Q: What is the target, and where does the binder sit?

A: The target is the CRISPR-associated endoribonuclease Cas2 from the TACK group of archaea. The binder, a nanobody, sits on a mostly helical surface that mixes charged and hydrophobic side chains. All structures and binding effects here are computed predictions, not experimental results.

Q: Here is the target sequence: MYTLVIYDIPDDGVRVKVSDLCKRFGLARIQKSAFLGDLSSSVRKELVAALRRVLGERDGNIQVFVICRADLSLRTVIGKPFHEYISEAGDLFV

And here is the starting nanobody, our first lead: QVQLQESGGGLVQAGGSLRLSCAASGSISDIINTGWYRQAPGKQRELLASIFALGSTNYADSVKDRFTISRDNAKNTVYLQINSLKPEDTAVYYCNSGKFLSGDDFDDYWGQGTQVTVSS

Computed backbone of the complex, before any changes:
């Protein structure tokens, strides 16, 4: 199952921590505040627990969606893919 | 703080196997995950596998059929079993652990790396 993490967090420090956690869990950045990757349910539960701790009582929200492969394959990407734009500038994950 | 020491690298023939070790010492409570990375010359570091606090594991697609991550909590050591090695697996292999500090803050710690060289 694919896991989509999207967030809207005003504090830059907290936002960096959230993105770092998503990367640690093997998710790829697909937008400035959106990460996507294939996770088992057990790994996703650990990710949610870590995200809850990082956000704590602070302003913002984090939404975690589970998407089956069939529904993800129906995705339409309009414009330049984010990862290609970042890869032209030196992506951290290959 | 956390100190990580990798071992188990070396020269191996293509098709061979190695077991890499990542021994942790110091303040090892509240670990988020331990991950194995590799970096070939001129390339960026890539994440290969992670093991998380509750024992869940995750693998990069490129290695998930050949690599196995495991943990021995009694020895505070995380292992990476790397099988069916290919010349393109030649790299320095690093372990990294993420740890929560006080409250919601966290930091990460890197080992010094261990060289894996696969001859054809």
């Amino acid at each position: 199952m694919y896991t989509l993490v999207i967030y809207d967090i005003p504090d830059d420090g907290v936002r960096v921590k959230v993105s770092d956690l998503c990367k640690r869990f093997g998710l790829a950045r697909i937008q400035k505040s959106a990460f996507l990757g294939d996770l088992s349910s057990s790994v996703r539960k650990e990710l949610v627990a870590a995200l809850r701790r990082v956000l704590g009582e602070r302003d913002g929200n984090i939404q975690v969606f589970v998407i089956c492969r069939a529904d993800l394959s129906l995705r339409t990407v309009i414009g330049k893919p984010f990862h290609e734009y970042i890869s032209e500038a030196g992506d951290l994950f290959v | 703080q956390v100190q990580l020491q990798e071992s188990g690298g070396g020269l191996v023939q293509a098709g061979g196997s190695l077991r890499l070790s990542c021994a942790a010492s110091g303040s090892i409570s509240d670990i988020i995950n331990t991950g194995w990375y590799r970096q070939a010359p001129g390339k960026q570091r890539e994440l290969l596998a992670s093991i998380f606090a509750l024992g869940s594991t995750n693998y990069a697609d490129s290695v998930k059929d050949r690599f196995t991550i495991s943990r021995d909590n009694a020895k505070n050591t995380v292992y990476l079993q790397i099988n069916s090695l290919k010349p393109e697996d030649t790299a320095v292999y690093y372990c990294n652990s993420g740890k929560f500090l006080s409250g919601d803050d966290f930091d990460d710690y890197w080992g010094q790396g261990t060289q894996v060289t696969v001859s054809s």

Numbering runs sequentially along each chain, without an antibody scheme. What does D to E at position 105, in the binder's CDR3, do?

A: The mutant is predicted to bind about as tightly as the start, so the change is not kept. D105 forms a salt bridge with target K17, which the longer E105 only grazes. That bridge seems to contribute little.

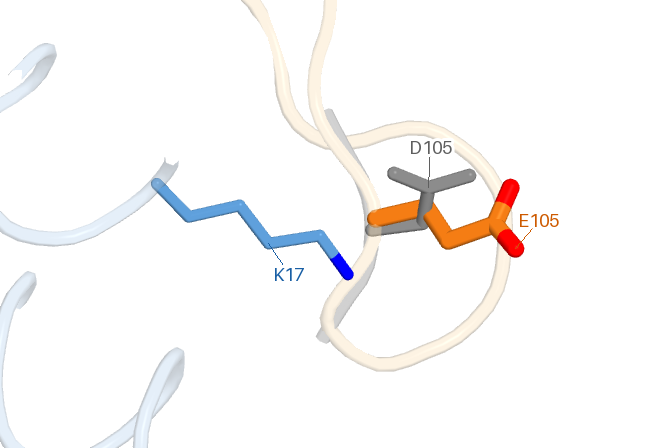
D to E at position 105 beside target K17, with the old side chain gray, the new one orange and target residues blue. Each close-up shows one of several predicted models, with close polar atoms joined by dashes; the text goes by what most predictions agree on, which may be fewer bonds.

Q: What about S to D at position 56, in CDR2?

A: It is predicted to bind far more weakly. S56 hydrogen-bonds to target S42 and E46 and lies against S42 and V43, while the mutant has no reliable pose. A larger, negative side chain probably crowds this spot and repels E46.

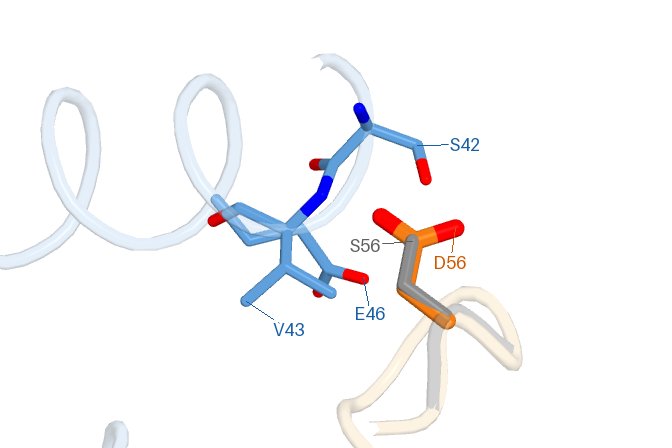
S to D at position 56, overlaid on the earlier pose near target S42, V43 and E46.

Q: And S to T at position 56, with D to Y at position 108 in CDR3?

A: This pair is also predicted to bind much more weakly, and cannot be placed with confidence. Threonine adds a methyl branch where serine meets the target helix, and tyrosine removes the charge behind D108's salt bridge to target R24. Either could be responsible.

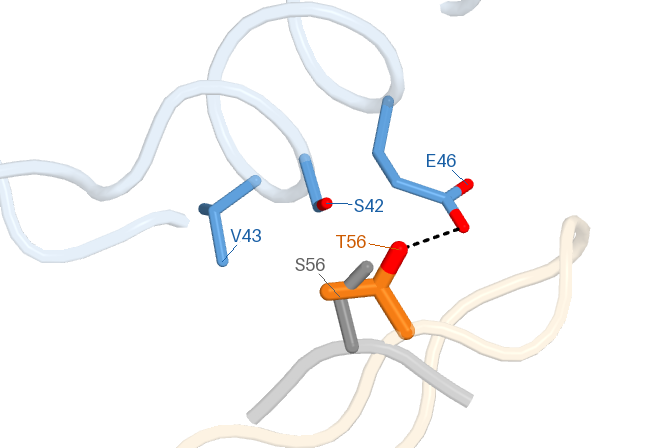
S to T at position 56, with target S42, V43 and E46.

Q: How about A to I at position 53 in CDR2, plus F to L at position 106 in CDR3?

A: The mutant is predicted to bind far more weakly. In the current lead, A53's backbone hydrogen-bonds to target E46, and F106 rests on target K17, D20, L21 and V54. The new pose is uncertain, so added bulk at 53 and the missing ring at 106 are only possible causes.

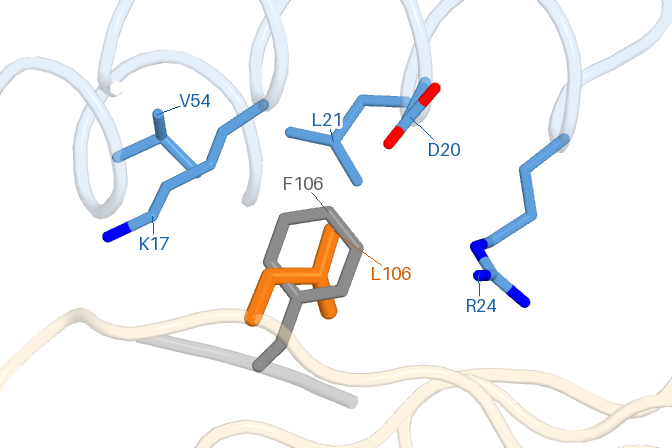
F to L at position 106, among target K17, D20, L21, R24 and V54.

Q: What follows from I to F at position 32 in CDR1 and G to D at position 98 in CDR3?

A: Predicted binding is much weaker, with no dependable pose. I32 touches target L21 and F25, where a ring may not fit. G98 only brushes target R24, and although aspartate might pair with arginine, burying a charge can be costly. The two effects cannot be separated.

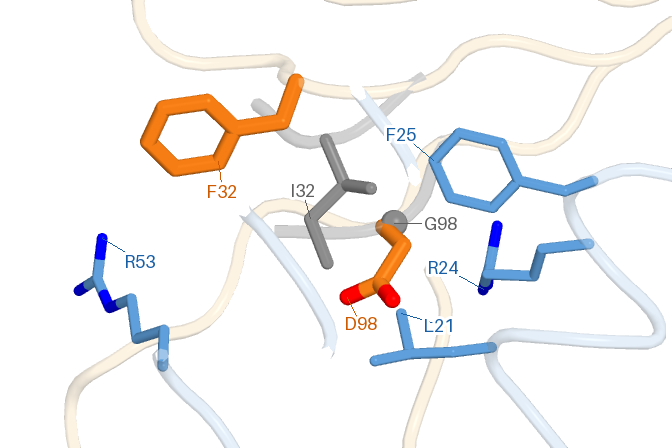
I to F at position 32 and G to D at position 98, overlaid on the earlier pose near target L21, R24, F25 and R53.

Q: And G to L at position 98 with D to P at position 104, both in CDR3?

A: This mutant is predicted to bind more tightly and becomes the current lead. L98 lies against target R24, which glycine hardly reaches. P104 stays in contact with target V54 and R58 but gives up the salt bridge to R58, and binder N33 loses its hydrogen bond to R24. Added packing and perhaps a stiffer loop may outweigh those losses.

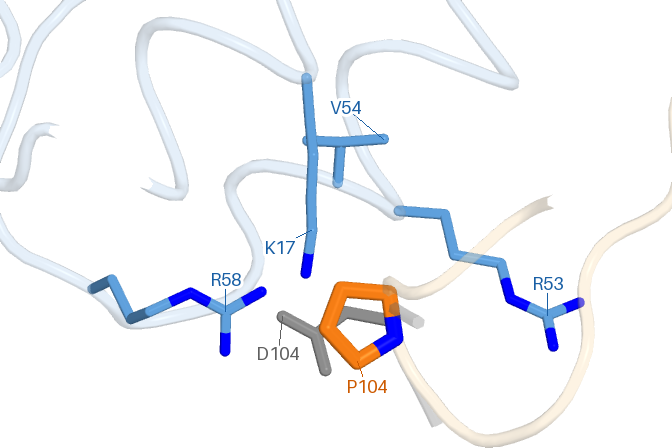
D to P at position 104, with target K17, R53, V54 and R58.

Q: In CDR2, what about F to L at position 52 and L to D at position 54?

A: The pair is predicted to bind far more weakly than the current lead, and its placement is unresolved. F52 covers target F25, V43 and E46, while L54 meets E46 through packing and a backbone hydrogen bond. Losing the ring, or setting a negative charge beside E46, could undo that fit.

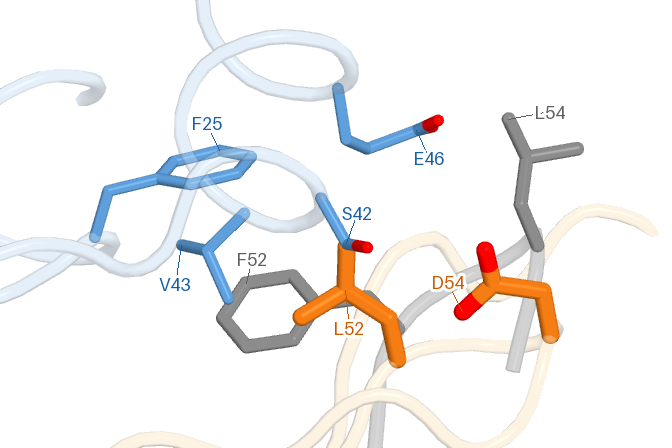
F to L at position 52 and L to D at position 54, with target F25, S42, V43 and E46.

Q: What does F to W at position 106 do?

A: It is predicted to bind more weakly. W106 retains contact with target K17, D20 and L21 and adds a backbone hydrogen bond with K17, while binder D108 gains packing against target R24. The contact with target V54 disappears, however, suggesting that the larger ring sits less well.

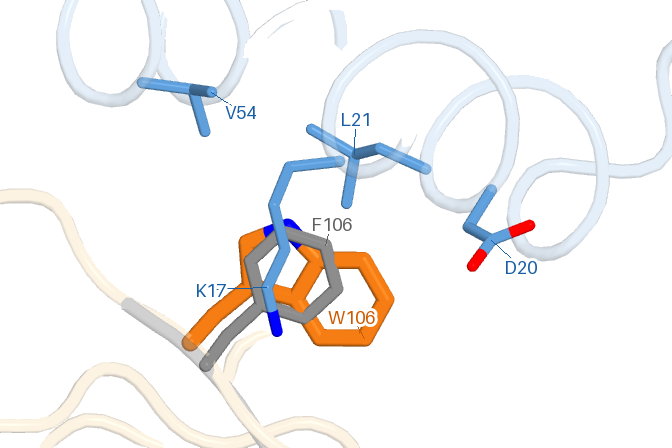
F to W at position 106, with target K17, D20, L21 and V54.

Q: And F to V at position 106?

A: This mutant is predicted to bind far more weakly, and no trustworthy pose emerges. Short, branched valine probably cannot span target K17, D20, L21 and V54 as phenylalanine does.

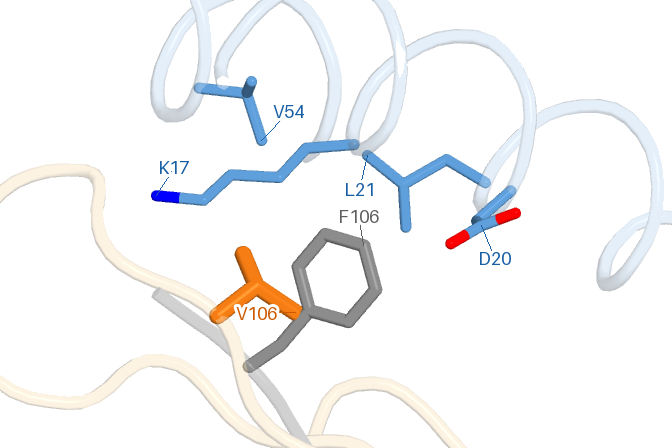
F to V at position 106, with target K17, D20, L21 and V54.

Q: What about N to P at position 33 in CDR1, with N to V at position 96 in CDR3?

A: The mutant is predicted to bind more weakly. N96 hydrogen-bonds to target R24 and N33 grazes it, but neither replacement holds a consistent contact. Binder L98 gains target L21, while S56 loses its V43 contact and its hydrogen bonds to E46, so the disturbance appears to reach CDR2.

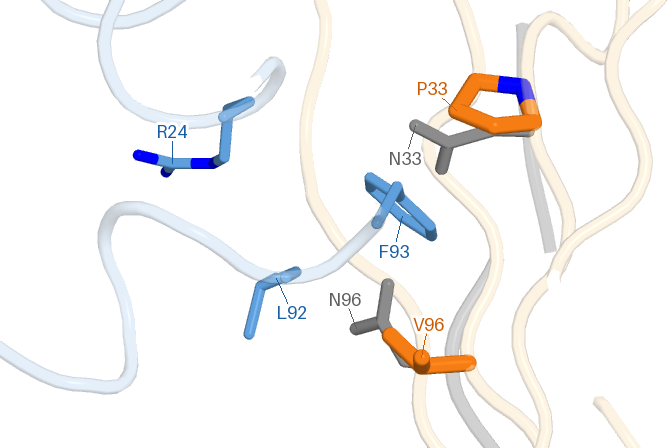
N to V at position 96 and N to P at position 33, with target R24, L92 and F93.

Q: How do G to K at position 55 and S to H at position 56 fare in CDR2?

A: Together they give weaker predicted binding. G55 lightly touches target E46, whereas K55 finds no lasting partner. H56 keeps target S42 but loses V43 and E46, and binder A53 and L54 also lose contacts with E46. The larger side chains may push this turn off the helix.

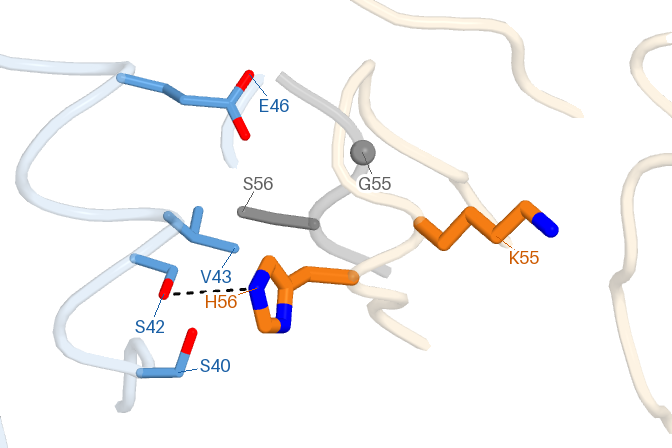
S to H at position 56 and G to K at position 55, with target S40, S42, V43 and E46.

Q: And S to A at position 56?

A: It is predicted to bind far more tightly and becomes the current lead. Alanine gives up serine's side-chain hydrogen bonds to target S42 and E46, but keeps the packing against S42, V43 and E46 and the backbone bond to E46. The contacts alone do not explain the gain. Possibly the hydroxyl costs more to bury in this close fit than its bonds repay.

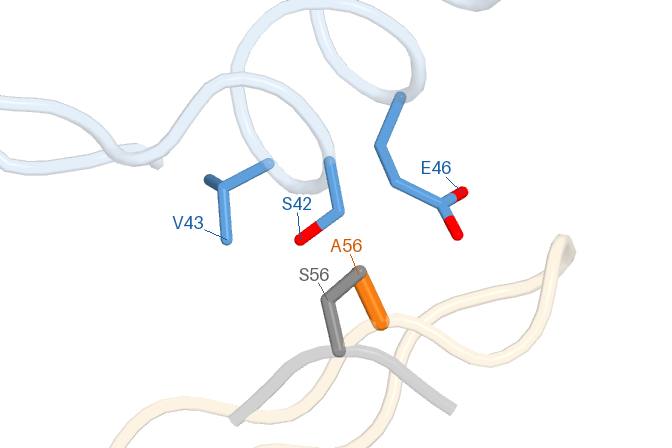
S to A at position 56, with target S42, V43 and E46.

Q: What about N to M at position 33, with N to K at position 58 in CDR2?

A: The mutant is predicted to bind more tightly, and both changes join the current lead. Where N33 only grazes target R24, M33 rests against R24 and F25. N58 has no stable contact by this stage, and K58 just brushes target F25, D38, L39 and V43. Methionine's flexible, nonpolar chain plausibly suits its neighbors, but neither change is tested alone.

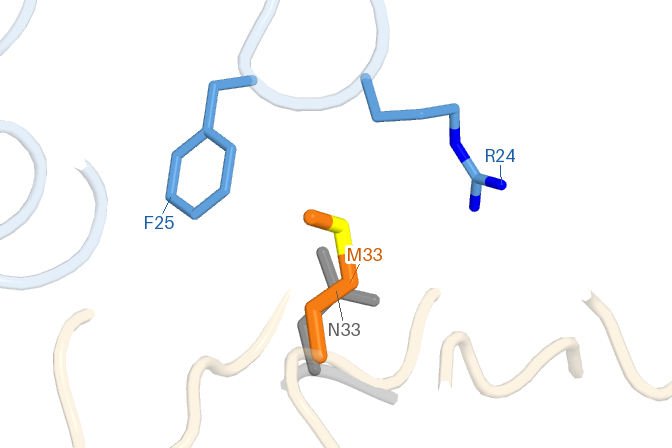
N to M at position 33, with target R24 and F25.

Q: What happens with L to G at position 98, restoring the starting residue?

A: That mutant is predicted to bind more weakly. Packing against target R24 dwindles to a light touch, although binder P104 gains contact with target V14. This single change indicates that leucine helps in its own right, probably by covering the nonpolar stretch of the arginine.

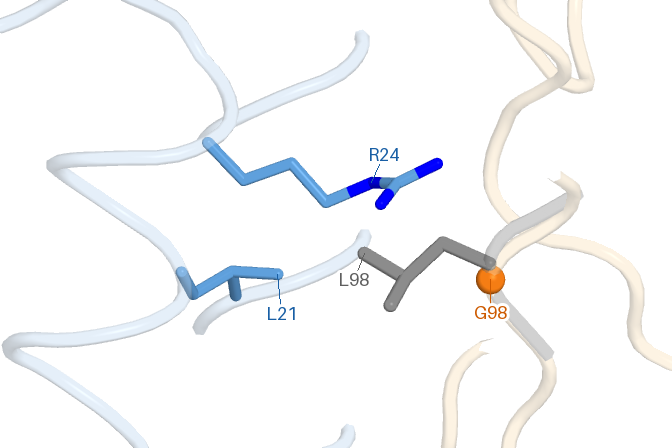
L to G at position 98, with target L21 and R24.

Q: And F to Y at position 106?

A: Predicted binding is essentially unchanged, so F106 stays. Tyrosine keeps target K17, L21 and V54, loses D20, and hydrogen-bonds to the backbones of K17 and L21. A single aromatic ring seems to be what matters, with no net gain from the hydroxyl.

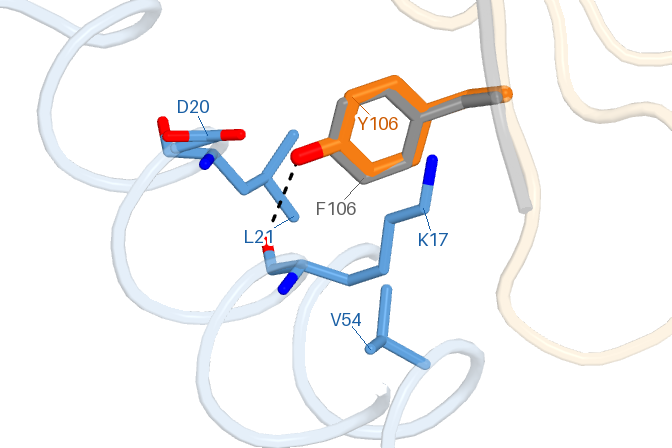
F to Y at position 106, with target K17, D20, L21 and V54.

Q: How about D to Q at position 30 in CDR1, plus L to F at position 98?

A: The pair is predicted to bind more weakly. D30's salt bridge to target R53 becomes a hydrogen bond, while F98 keeps target R24 and adds L21. Binder G103 gains a backbone bond to R53, and D105 gains packing and a salt bridge with target K17. The lost charge or the bulkier ring may outweigh these additions, but the contacts do not settle it.

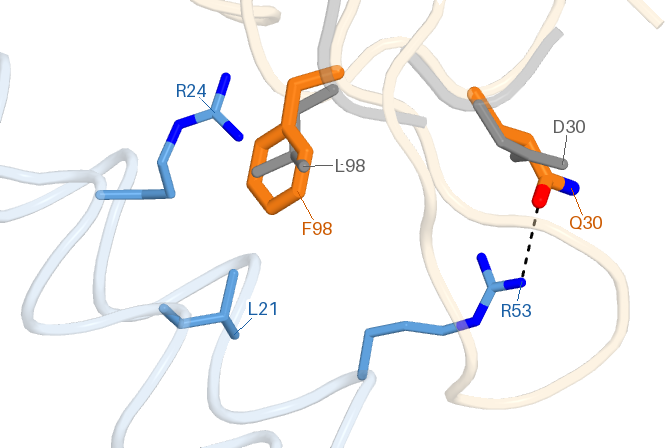
L to F at position 98 and D to Q at position 30, with target L21, R24 and R53.

Q: What does T to Q at position 57, in CDR2, do?

A: It is predicted to bind about as tightly as the current lead and is not kept. Both polar residues only skim target V43, so this side chain probably matters little to the interface.

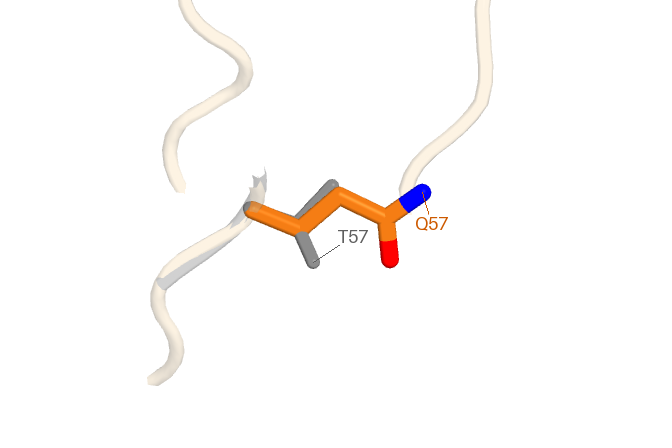
T to Q at position 57, with no target residue close enough to draw.

Q: And A to R at position 56 with K to W at position 58?

A: This mutant is predicted to bind far more weakly and has no convincing pose. A56 nestles against target S42, V43 and E46, where arginine probably lacks room despite its attraction to glutamate. Tryptophan may also crowd the surface that K58 only brushes.

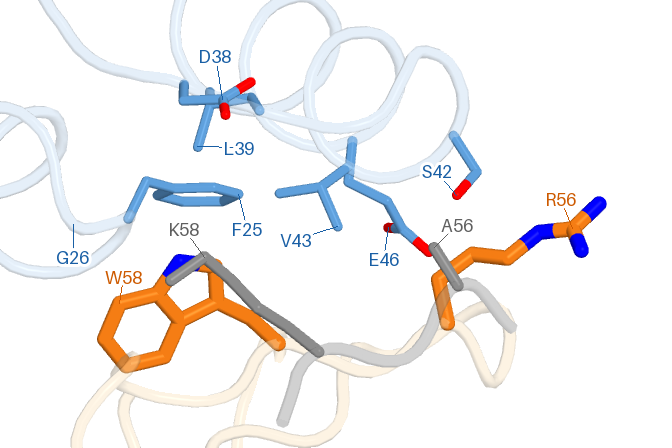
A to R at position 56 and K to W at position 58, near target F25, D38, L39, S42, V43 and E46.

Q: Which design comes out best overall?

A: The current lead, which is predicted to bind far more tightly than the start. It carries N to M at position 33, S to A at position 56, N to K at position 58, G to L at position 98 and D to P at position 104.

Its sequence is: QVQLQESGGGLVQAGGSLRLSCAASGSISDIIMTGWYRQAPGKQRELLASIFALGATKYADSVKDRFTISRDNAKNTVYLQINSLKPEDTAVYYCNSLKFLSGPDFDDYWGQGTQVTVSS

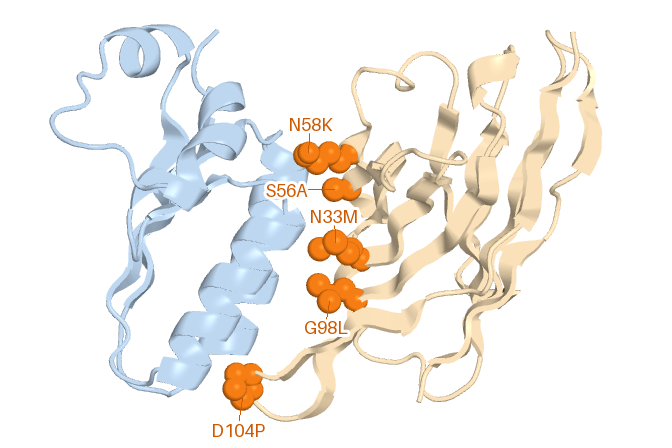
The final complex, with the target pale blue, the binder pale orange and side chains that differ from the start as orange spheres.

Q: What does this target want from a binder?

A: The predictions favor a compact CDR2 turn, with small, nonpolar A56 against target S42, V43 and E46, F52 alongside, and the backbone of binder residues 53 to 56 bonding to E46. They favor a single aromatic ring, F or Y, at binder position 106, and leucine at 98 against target R24.

In the modelled interface, R24 also meets binder M33, N96 and D108 through packing, a hydrogen bond and a salt bridge, respectively. Nonpolar I32 and M33 cover target F25, F100 and P104 cover target V54, and acidic D30 pairs with target R53, though none of these residues is tested alone.

The predictions disfavor charge or bulk at binder position 56, valine or tryptophan at 106, and glycine at 98, while the changes at 57 and 105 make little difference. Overall, they appear to reward a close fit more consistently than extra polar contacts.